# A minibinder against Aciduliprofundum adenylate kinase

Target, adenylate kinase: MRVVAAGVPGVGKTSILNEVAKRSRYPIVNYGTLMFEMAQAEGLVNDRDEMRKLPVSTQRDLQRRAAEEIAKMNDVIVDTHLTIKTPAGYFPGLPKWVLDAMKPEMIVVIEASAAEIFERRKRDATRKRDFEGIEDIEEHLKVNRYTAFACSIYTGATVLILKNNEGELEKAVDRFMGALK

Starting binder, 70 residues: SDNLSPEERAVMDRLDDLAATGEFADFVARAGGDPTADEVELWALAIEAAQRNEDFHDRLWFLIHFYGPH

Folding the sequences together gives this model.
């Protein structure tokens, strides 16, 4: 099946996906990495930095072709965003053209308590999220659920919500594995 | 080629400059937390452009997924 996996920053998505990849036949596909691999295989770029130098029409063609490659896969987990929070509102990670081309069958929303996400973000010295409070994180968690259901209505995909609170990694992985076919 | 207006292209050039200097990932990561006033303005212009122009939207999506945080 074609699966999309998403969660707010600090939810532990990478840890869950790494364990699922070890225990299943499902490759984890990052959309940007797929575009780079396609461009590199076609001799368009030699390294990732050259991707931004491609003509816009070539970038758009790679975006479309990457989604078409995902749609041909019988078993795949796409690592992506449901939404990106901005000061001007939430930007969609799965716009209509992506959903139409990719044809996901399940959307996995990875969550943790807003308090745990807040503490995890504070420990991560590489992040610049000093003032996003627990209530703002709670909002983003809800917006991701709402967006997942909007994608579900549009595509017919199911929604699976996985909790990854402290000490729950193994349980979350087991639930993810149990939903894969 | 893209169908960006001169104003939309000016906004996109500012976003491309952030990608060129390696600053785009921090620009996206800061957006949900404590962005600068200039970052708030740039996001407002970028979101408005993406709502009005599909080519702008698709290129912004590309920058986020390729040069954004993981």
């Amino acid at each position: 099946m074609r699966v999309v996996a998403a969660g707010v920053p600090g939810v532990g998505k990478t840890s869950i996906l790494n364990e699922v990849a070890k225990r299943s036949r499902y490759p984890i596909v990052n959309y940007g990495t797929l575009m780079f691999e396609m461009a590199q295989a076609e001799g368009l770029v030699n390294d990732r930095d050259e991707m931004r130098k491609l003509p816009v029409s070539t970038q758009r063609d790679l975006q479309r072709r990457a989604a078409e490659e995902i749609a041909k896969m019988n078993d795949v987990i796409v690592d992506t965003h449901l939404t990106i929070k901005t000061p001007a509102g939430y930007f969609p990670g799965l716009p209509k053209w992506v959903l139409d081309a990719m044809k996901p069958e399940m959307i996995v929303v990875i969550e943790a308590s807003a308090a745990e996400i807040f503490e995890r973000r504070k420990r991560d010295a590489t992040r610049k999220r000093d003032f996003e409070g627990i209530e703002d994180i709670e909002e983003h968690l809800k917006v991701n659920r709402y967006t997942a259901f909007a994608c579900s209505i549009y595509t017919g995909a199911t929604v699976l919500i996985l909790k990854n609170n402290e000490g729950e990694l193994e349980k979350a992985v087991d639930r993810f594995m149990g939903a894969l076919k | 080629s893209d169908n960006l207006s001169p104003e939309e292209r000016a906004v996109m050039d500012r976003l491309d400059d952030l990608a060129a200097t390696g600053e785009f990932a921090d620009f996206v990561a800061r957006a949900g937390g404590d962005p600068t006033a200039d970052e708030v303005e740039l996001w407002a212009l970028a979101i408005e452009a993406a709502q009005r122009n599909e080519d702008f939207h698709d290129r912004l999506w590309f920058l986020i997924h390729f040069y954004g945080p993981h």

The target site includes a helical region bearing Met51, Arg52 and Arg60, and a largely hydrophobic patch around Pro87 and Phe91. Every structure here is modelled, and every verdict on binding is a prediction from the modelled interface, not a measurement.

Each design makes one swap in the template, the best binder so far, and is compared with it.

## Binder helices 1 and 2

Q: Binder Ala19, in helix 1, only grazes target Arg52. After p.Ala19Gly, is the binder predicted to bind more or less avidly?

A: Far less avidly, it seems, and the template stays. No reliable bound arrangement emerges. Glycine's flexibility probably destabilizes the helix, which could matter even where direct contact is minimal.

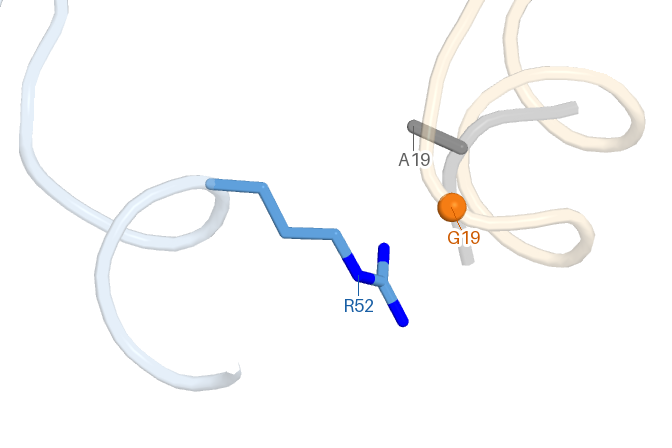
The p.Ala19Gly swap with target Arg52, showing the old side chain in gray, the new in orange and the target in blue. Throughout, dashed lines are the polar contacts of just the one model drawn; the text goes by what most predictions agree on, which may be fewer bonds.

Q: Binder Ala29, in helix 2, has no lasting target contact. Would p.Ala29Glu be a gain or a loss for binding?

A: Neither one, by prediction, so it is not kept. Glutamate finds no steady partner either, which may explain why the added charge matters little.

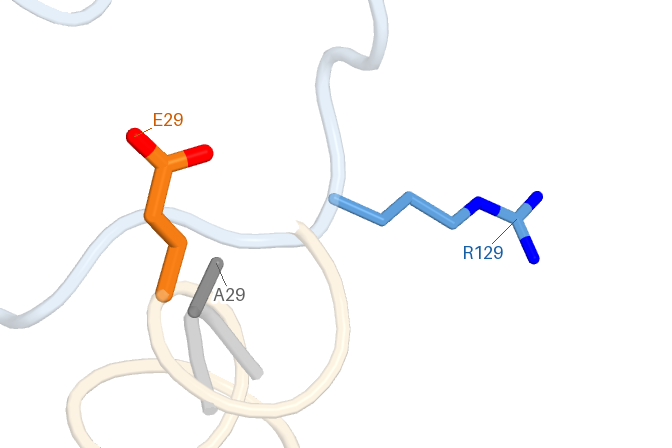
The p.Ala29Glu swap with target Arg129.

Q: Binder Ala31, in helix 2, brushes target Lys85, Thr86 and Pro87. Would p.Ala31Gly hurt the binder's grip?

A: No, it is predicted to improve it, and this design becomes the template. Gly31 touches those residues just as lightly, but neighboring Gly32 gains hydrogen bonding to target Lys85, including a backbone-to-backbone bond. Glycine may let the end of the helix adopt a shape that allows this pairing.

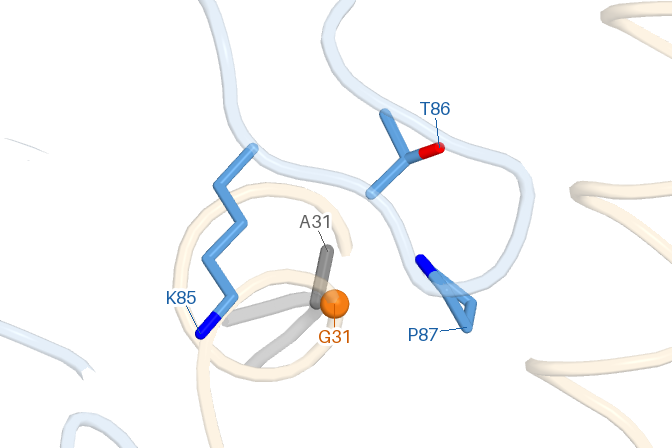
The p.Ala31Gly swap with target Lys85, Thr86 and Pro87.

## The binder's N-terminal loop and helices 3 and 4

Q: Binder Asp2, in a loop, rests against target Val56. Does binding rise after p.Asp2Glu?

A: No, predicted binding stays flat, and the template stands. Glu2 keeps the charge and the Val56 contact. Binder Asp26 loses a salt bridge to target Arg127, and binder Pro69 a hydrogen bond to target His81, at no apparent cost.

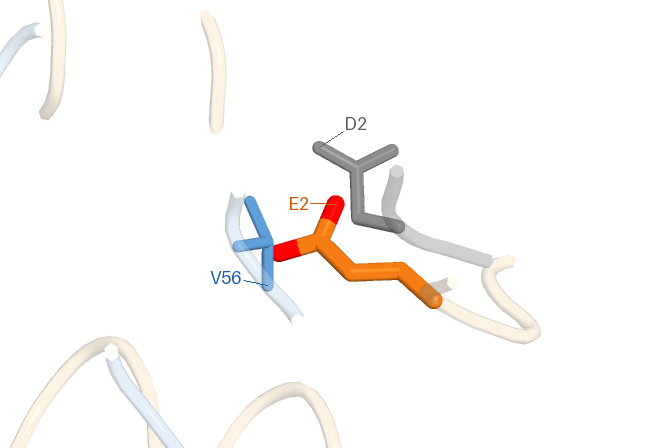
The p.Asp2Glu swap with target Val56.

Q: Binder Ile64, in helix 4, nestles against target Ile84 and Phe91. If only swaps that improve binding are affordable, does p.Ile64Arg qualify?

A: It doesn't; predicted binding goes down, so Ile64 stays. Arginine hydrogen-bonds to target His81 and still meets Ile84, but leaves Phe91. Binder Trp61 also loses Phe91, although binder Ala50 gains it. A long, charged side chain probably fits this hydrophobic patch poorly.

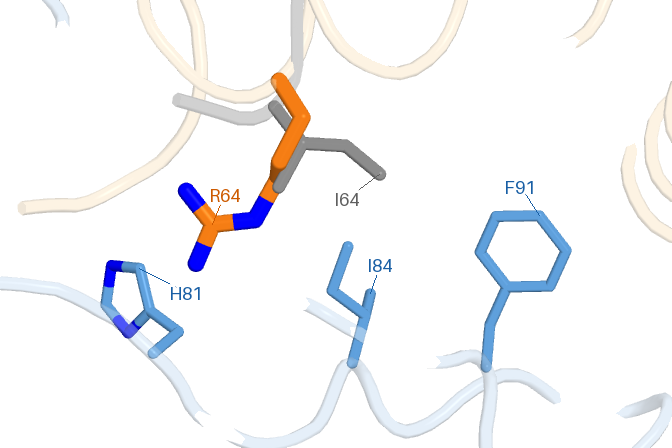
The p.Ile64Arg swap with target His81, Ile84 and Phe91.

Q: Binder Phe66, in helix 4, contacts target Gly32, Phe36, Arg48 and Met51. After p.Phe66Val, does the binder bind more or less avidly?

A: More avidly, the prediction suggests, and Val66 joins Gly31 in the template. Valine retains Met51 and makes a backbone hydrogen bond to Arg48, while binder Tyr67 settles against target Arg48 and Asp49. Some contacts elsewhere disappear, but the smaller side chain may let this end of the helix seat better.

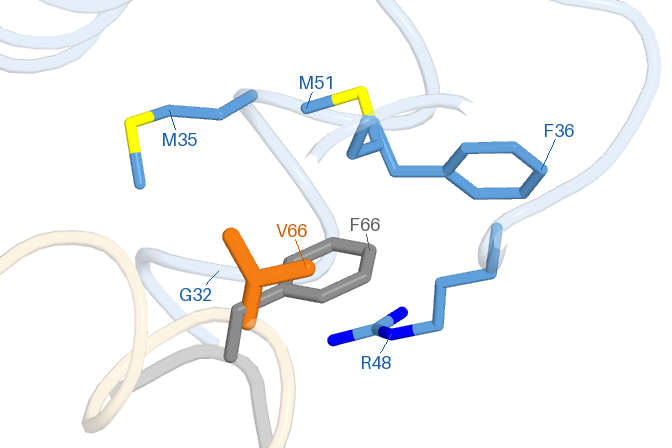
The p.Phe66Val swap with target Gly32, Met35, Phe36, Arg48 and Met51.

Q: Binder Arg59, in helix 4, lies against target Val56. Would p.Arg59Lys be a gain or a loss for binding?

A: Neither is predicted, and Arg59 remains. Lysine also reaches Val56, presumably because both side chains offer a long hydrocarbon stem beneath a positive tip.

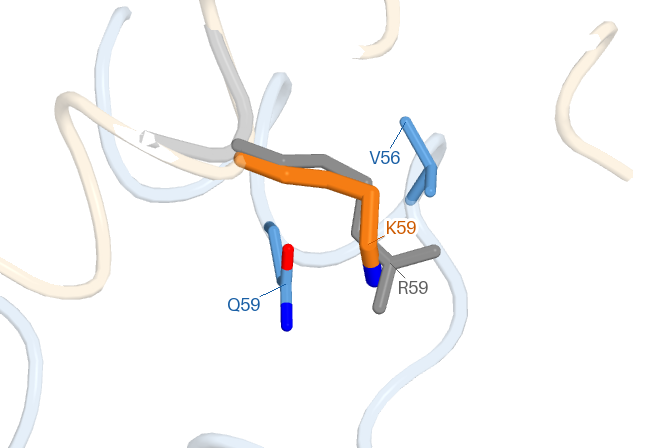
The p.Arg59Lys swap with target Val56 and Gln59.

Q: Binder Ile47, in helix 3, leans on target Ala88 and Phe91. Would p.Ile47Ser hurt the binder's grip?

A: No, binding is expected to hold steady, and the template is unchanged. The small, polar serine merely skims Ala88 and leaves Phe91, suggesting that isoleucine's packing here contributes little.

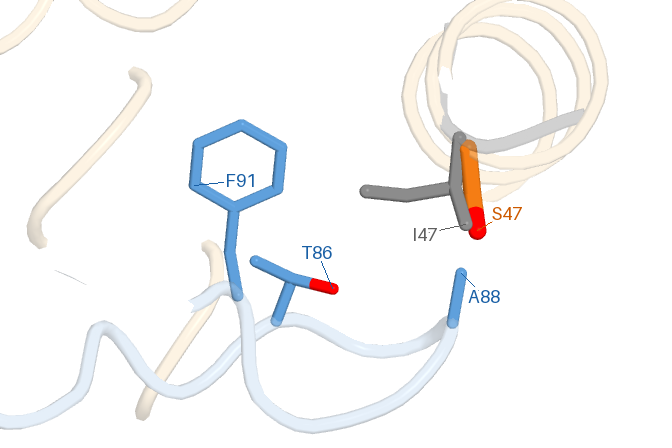
The p.Ile47Ser swap with target Thr86, Ala88 and Phe91.

## Around target Arg52, Lys85 and Asp130

Q: Binder Ala19 now lightly touches target Asp49 and Arg52. Does binding rise after p.Ala19Ile?

A: No, computed binding stays flat, so Ala19 remains. Ile19 and binder Leu63 both pack against Arg52, while binder Arg59 trades target Val56 for a hydrogen bond to the Arg52 backbone. Since isoleucine is tolerated and glycine is not, helix support may matter more here than added contact.

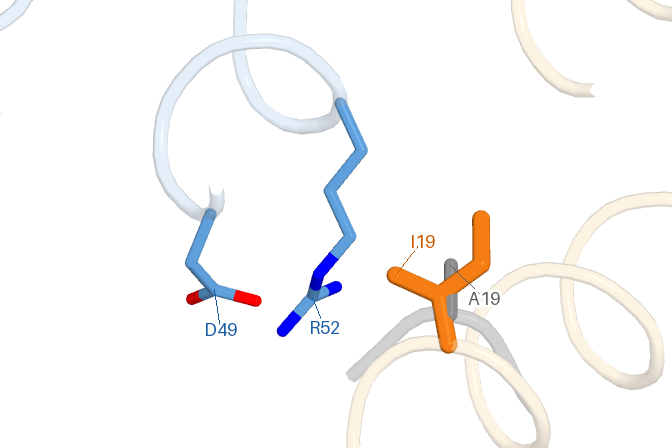
The p.Ala19Ile swap with target Asp49 and Arg52.

Q: Binder Gly31 sits at the fringe of target Lys85, Thr86 and Pro87. With a budget only for improvements, does p.Gly31Lys qualify?

A: It doesn't; modelled binding goes down, and Gly31 is retained. Lysine instead grazes target Arg121 and Phe131, and binder Gly32 loses its backbone pairing with Lys85. This supports the idea that glycine at 31 permits a geometry that alanine and lysine disfavor.

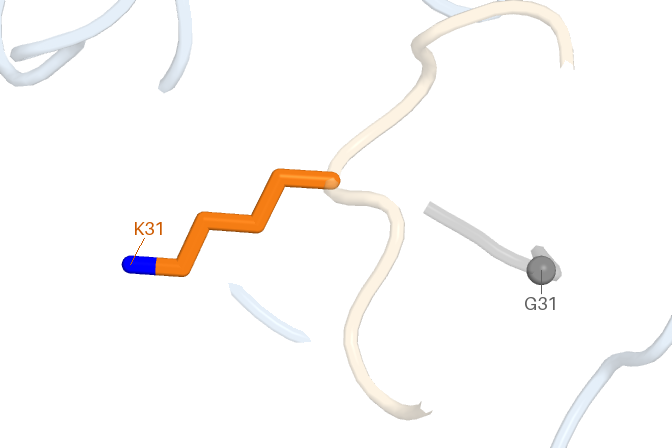
The p.Gly31Lys swap, with the old binder overlaid on the new pose.

Q: Binder Gly32, in helix 2, hydrogen-bonds backbone to backbone with target Lys85. After p.Gly32Ala, is binding more or less avid?

A: Apparently neither; predicted binding looks unchanged, and Gly32 stays. Alanine rests against Lys85, and binder Ala29 meets target Arg129. This packing may compensate for the hydrogen bond it replaces.

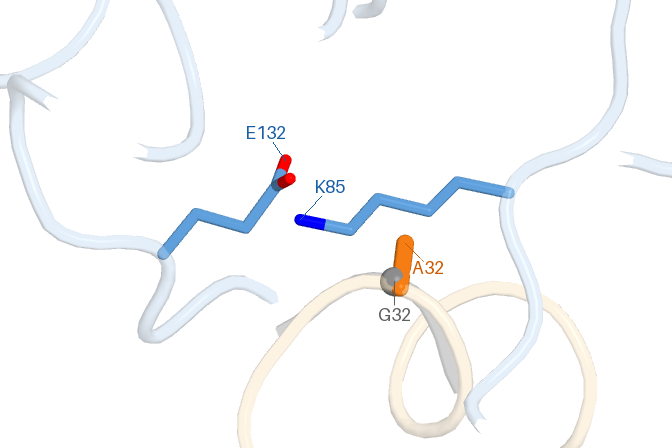
The p.Gly32Ala swap with target Lys85 and Glu132.

Q: Binder Asp34, in a loop, has no consistent target partner. Would p.Asp34Glu be a gain or a loss?

A: Neither one is expected, so the swap is dropped. The longer glutamate reaches target Asp130, bringing negative charges together. Repulsion may cancel any benefit from the contact.

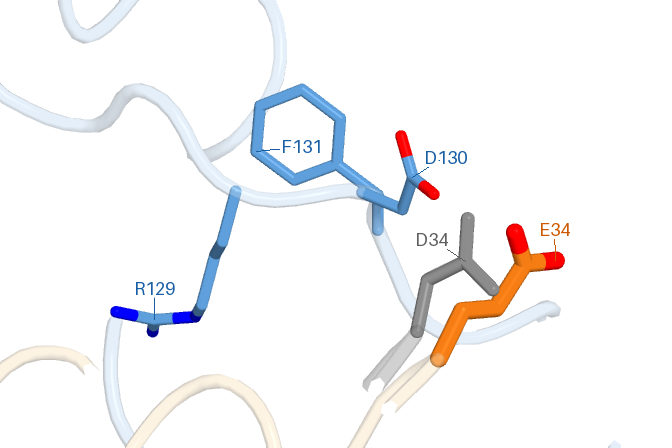
The p.Asp34Glu swap with target Arg129, Asp130 and Phe131.

## Around target Arg60, Arg52 and Phe91

Q: Binder Glu54, in helix 4, only just reaches target Arg60. Would p.Glu54Asp hurt the binder's grip?

A: No, modelled binding holds steady, and the template stands. The shorter aspartate has no stable target contact, and binder Tyr67 stops packing against target Arg48. Neither lost contact seems essential.

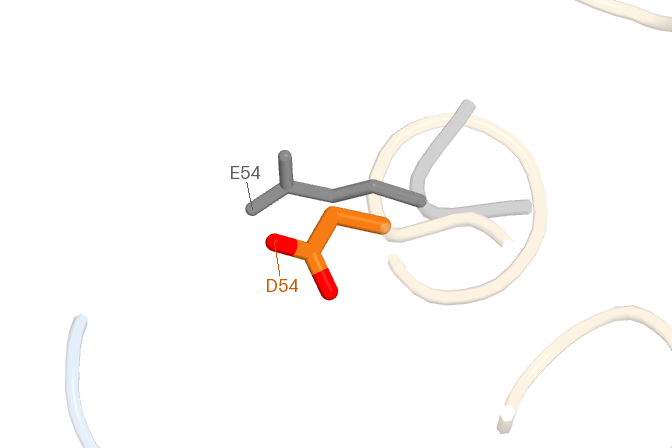
A close-up of the p.Glu54Asp swap.

Q: Binder Asp16, in helix 1, forms a salt bridge with target Arg52. Does binding rise after p.Asp16Pro?

A: No, it is predicted to fall sharply, so Asp16 stays. Proline scarcely reaches Arg52, and new contacts elsewhere do not rescue the design. It removes the charge and lacks the backbone NH that a helix uses for hydrogen bonding. Either could explain the fall, and this swap cannot separate them.

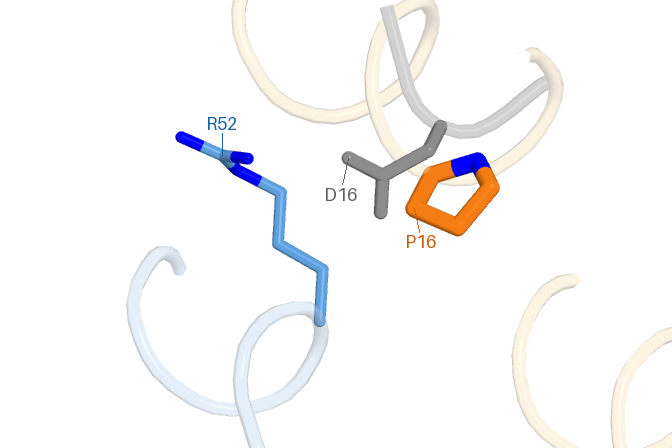
The p.Asp16Pro swap with target Arg52.

Q: Binder His57, in helix 4, sits against target Phe91 and Pro95. If only better binding earns a place, does p.His57Phe qualify?

A: It qualifies; predicted binding goes up, and this design becomes the template. Phenylalanine keeps both contacts and adds target Pro92. Its larger, nonpolar ring probably suits this aromatic and proline-rich surface better than histidine does.

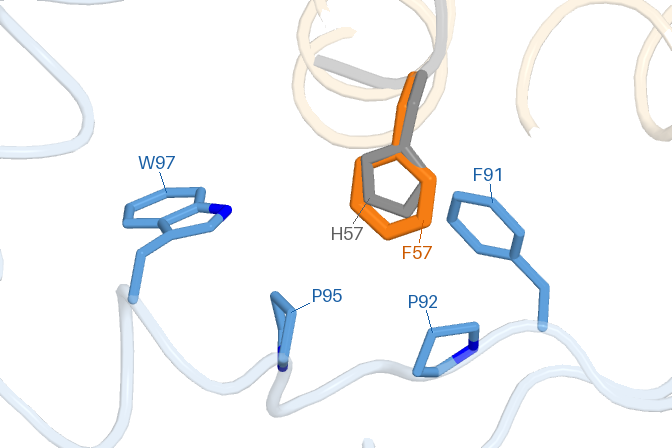
The p.His57Phe swap with target Phe91, Pro92, Pro95 and Trp97.

## The whole interface

The best design carries p.Ala31Gly/p.His57Phe/p.Phe66Val. Its interface is modelled with confidence, and its predicted binding is far better than the starting binder's.

Final binder: SDNLSPEERAVMDRLDDLAATGEFADFVARGGGDPTADEVELWALAIEAAQRNEDFFDRLWFLIHVYGPH

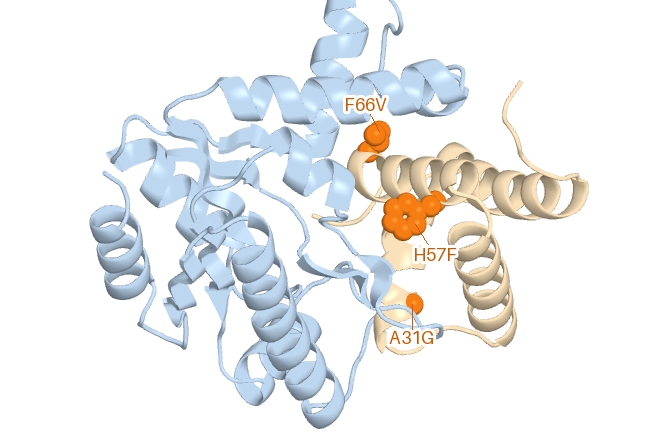
The final complex, with the target pale blue, the binder pale orange and the side chains changed from the start as orange spheres.

The predictions favor an interface built on binder helix 4. Nonpolar Phe57, Leu60, Trp61 and Ile64 gather around target Phe91, while binder Phe62 meets target Met35 and Met51. Acidic binder residues pair with target arginines, Asp55 and Asp58 with Arg60 and Asp16 with Arg52. Binder Tyr67 hydrogen-bonds to the target backbone, and binder Trp43 covers target Thr86 and Pro87. Of these binder positions, only 16, 57 and 64 are tested by swaps; the other roles are inferred from modelled contacts.

In the binder, the predictions also favor glycine at 31, phenylalanine over histidine at 57, and compact valine over phenylalanine at 66. Swaps that preserve charge bring no predicted benefit where tried. The choices to avoid are arginine at 64, lysine at 31 and, above all, the likely helix disruptors proline at 16 and glycine at 19.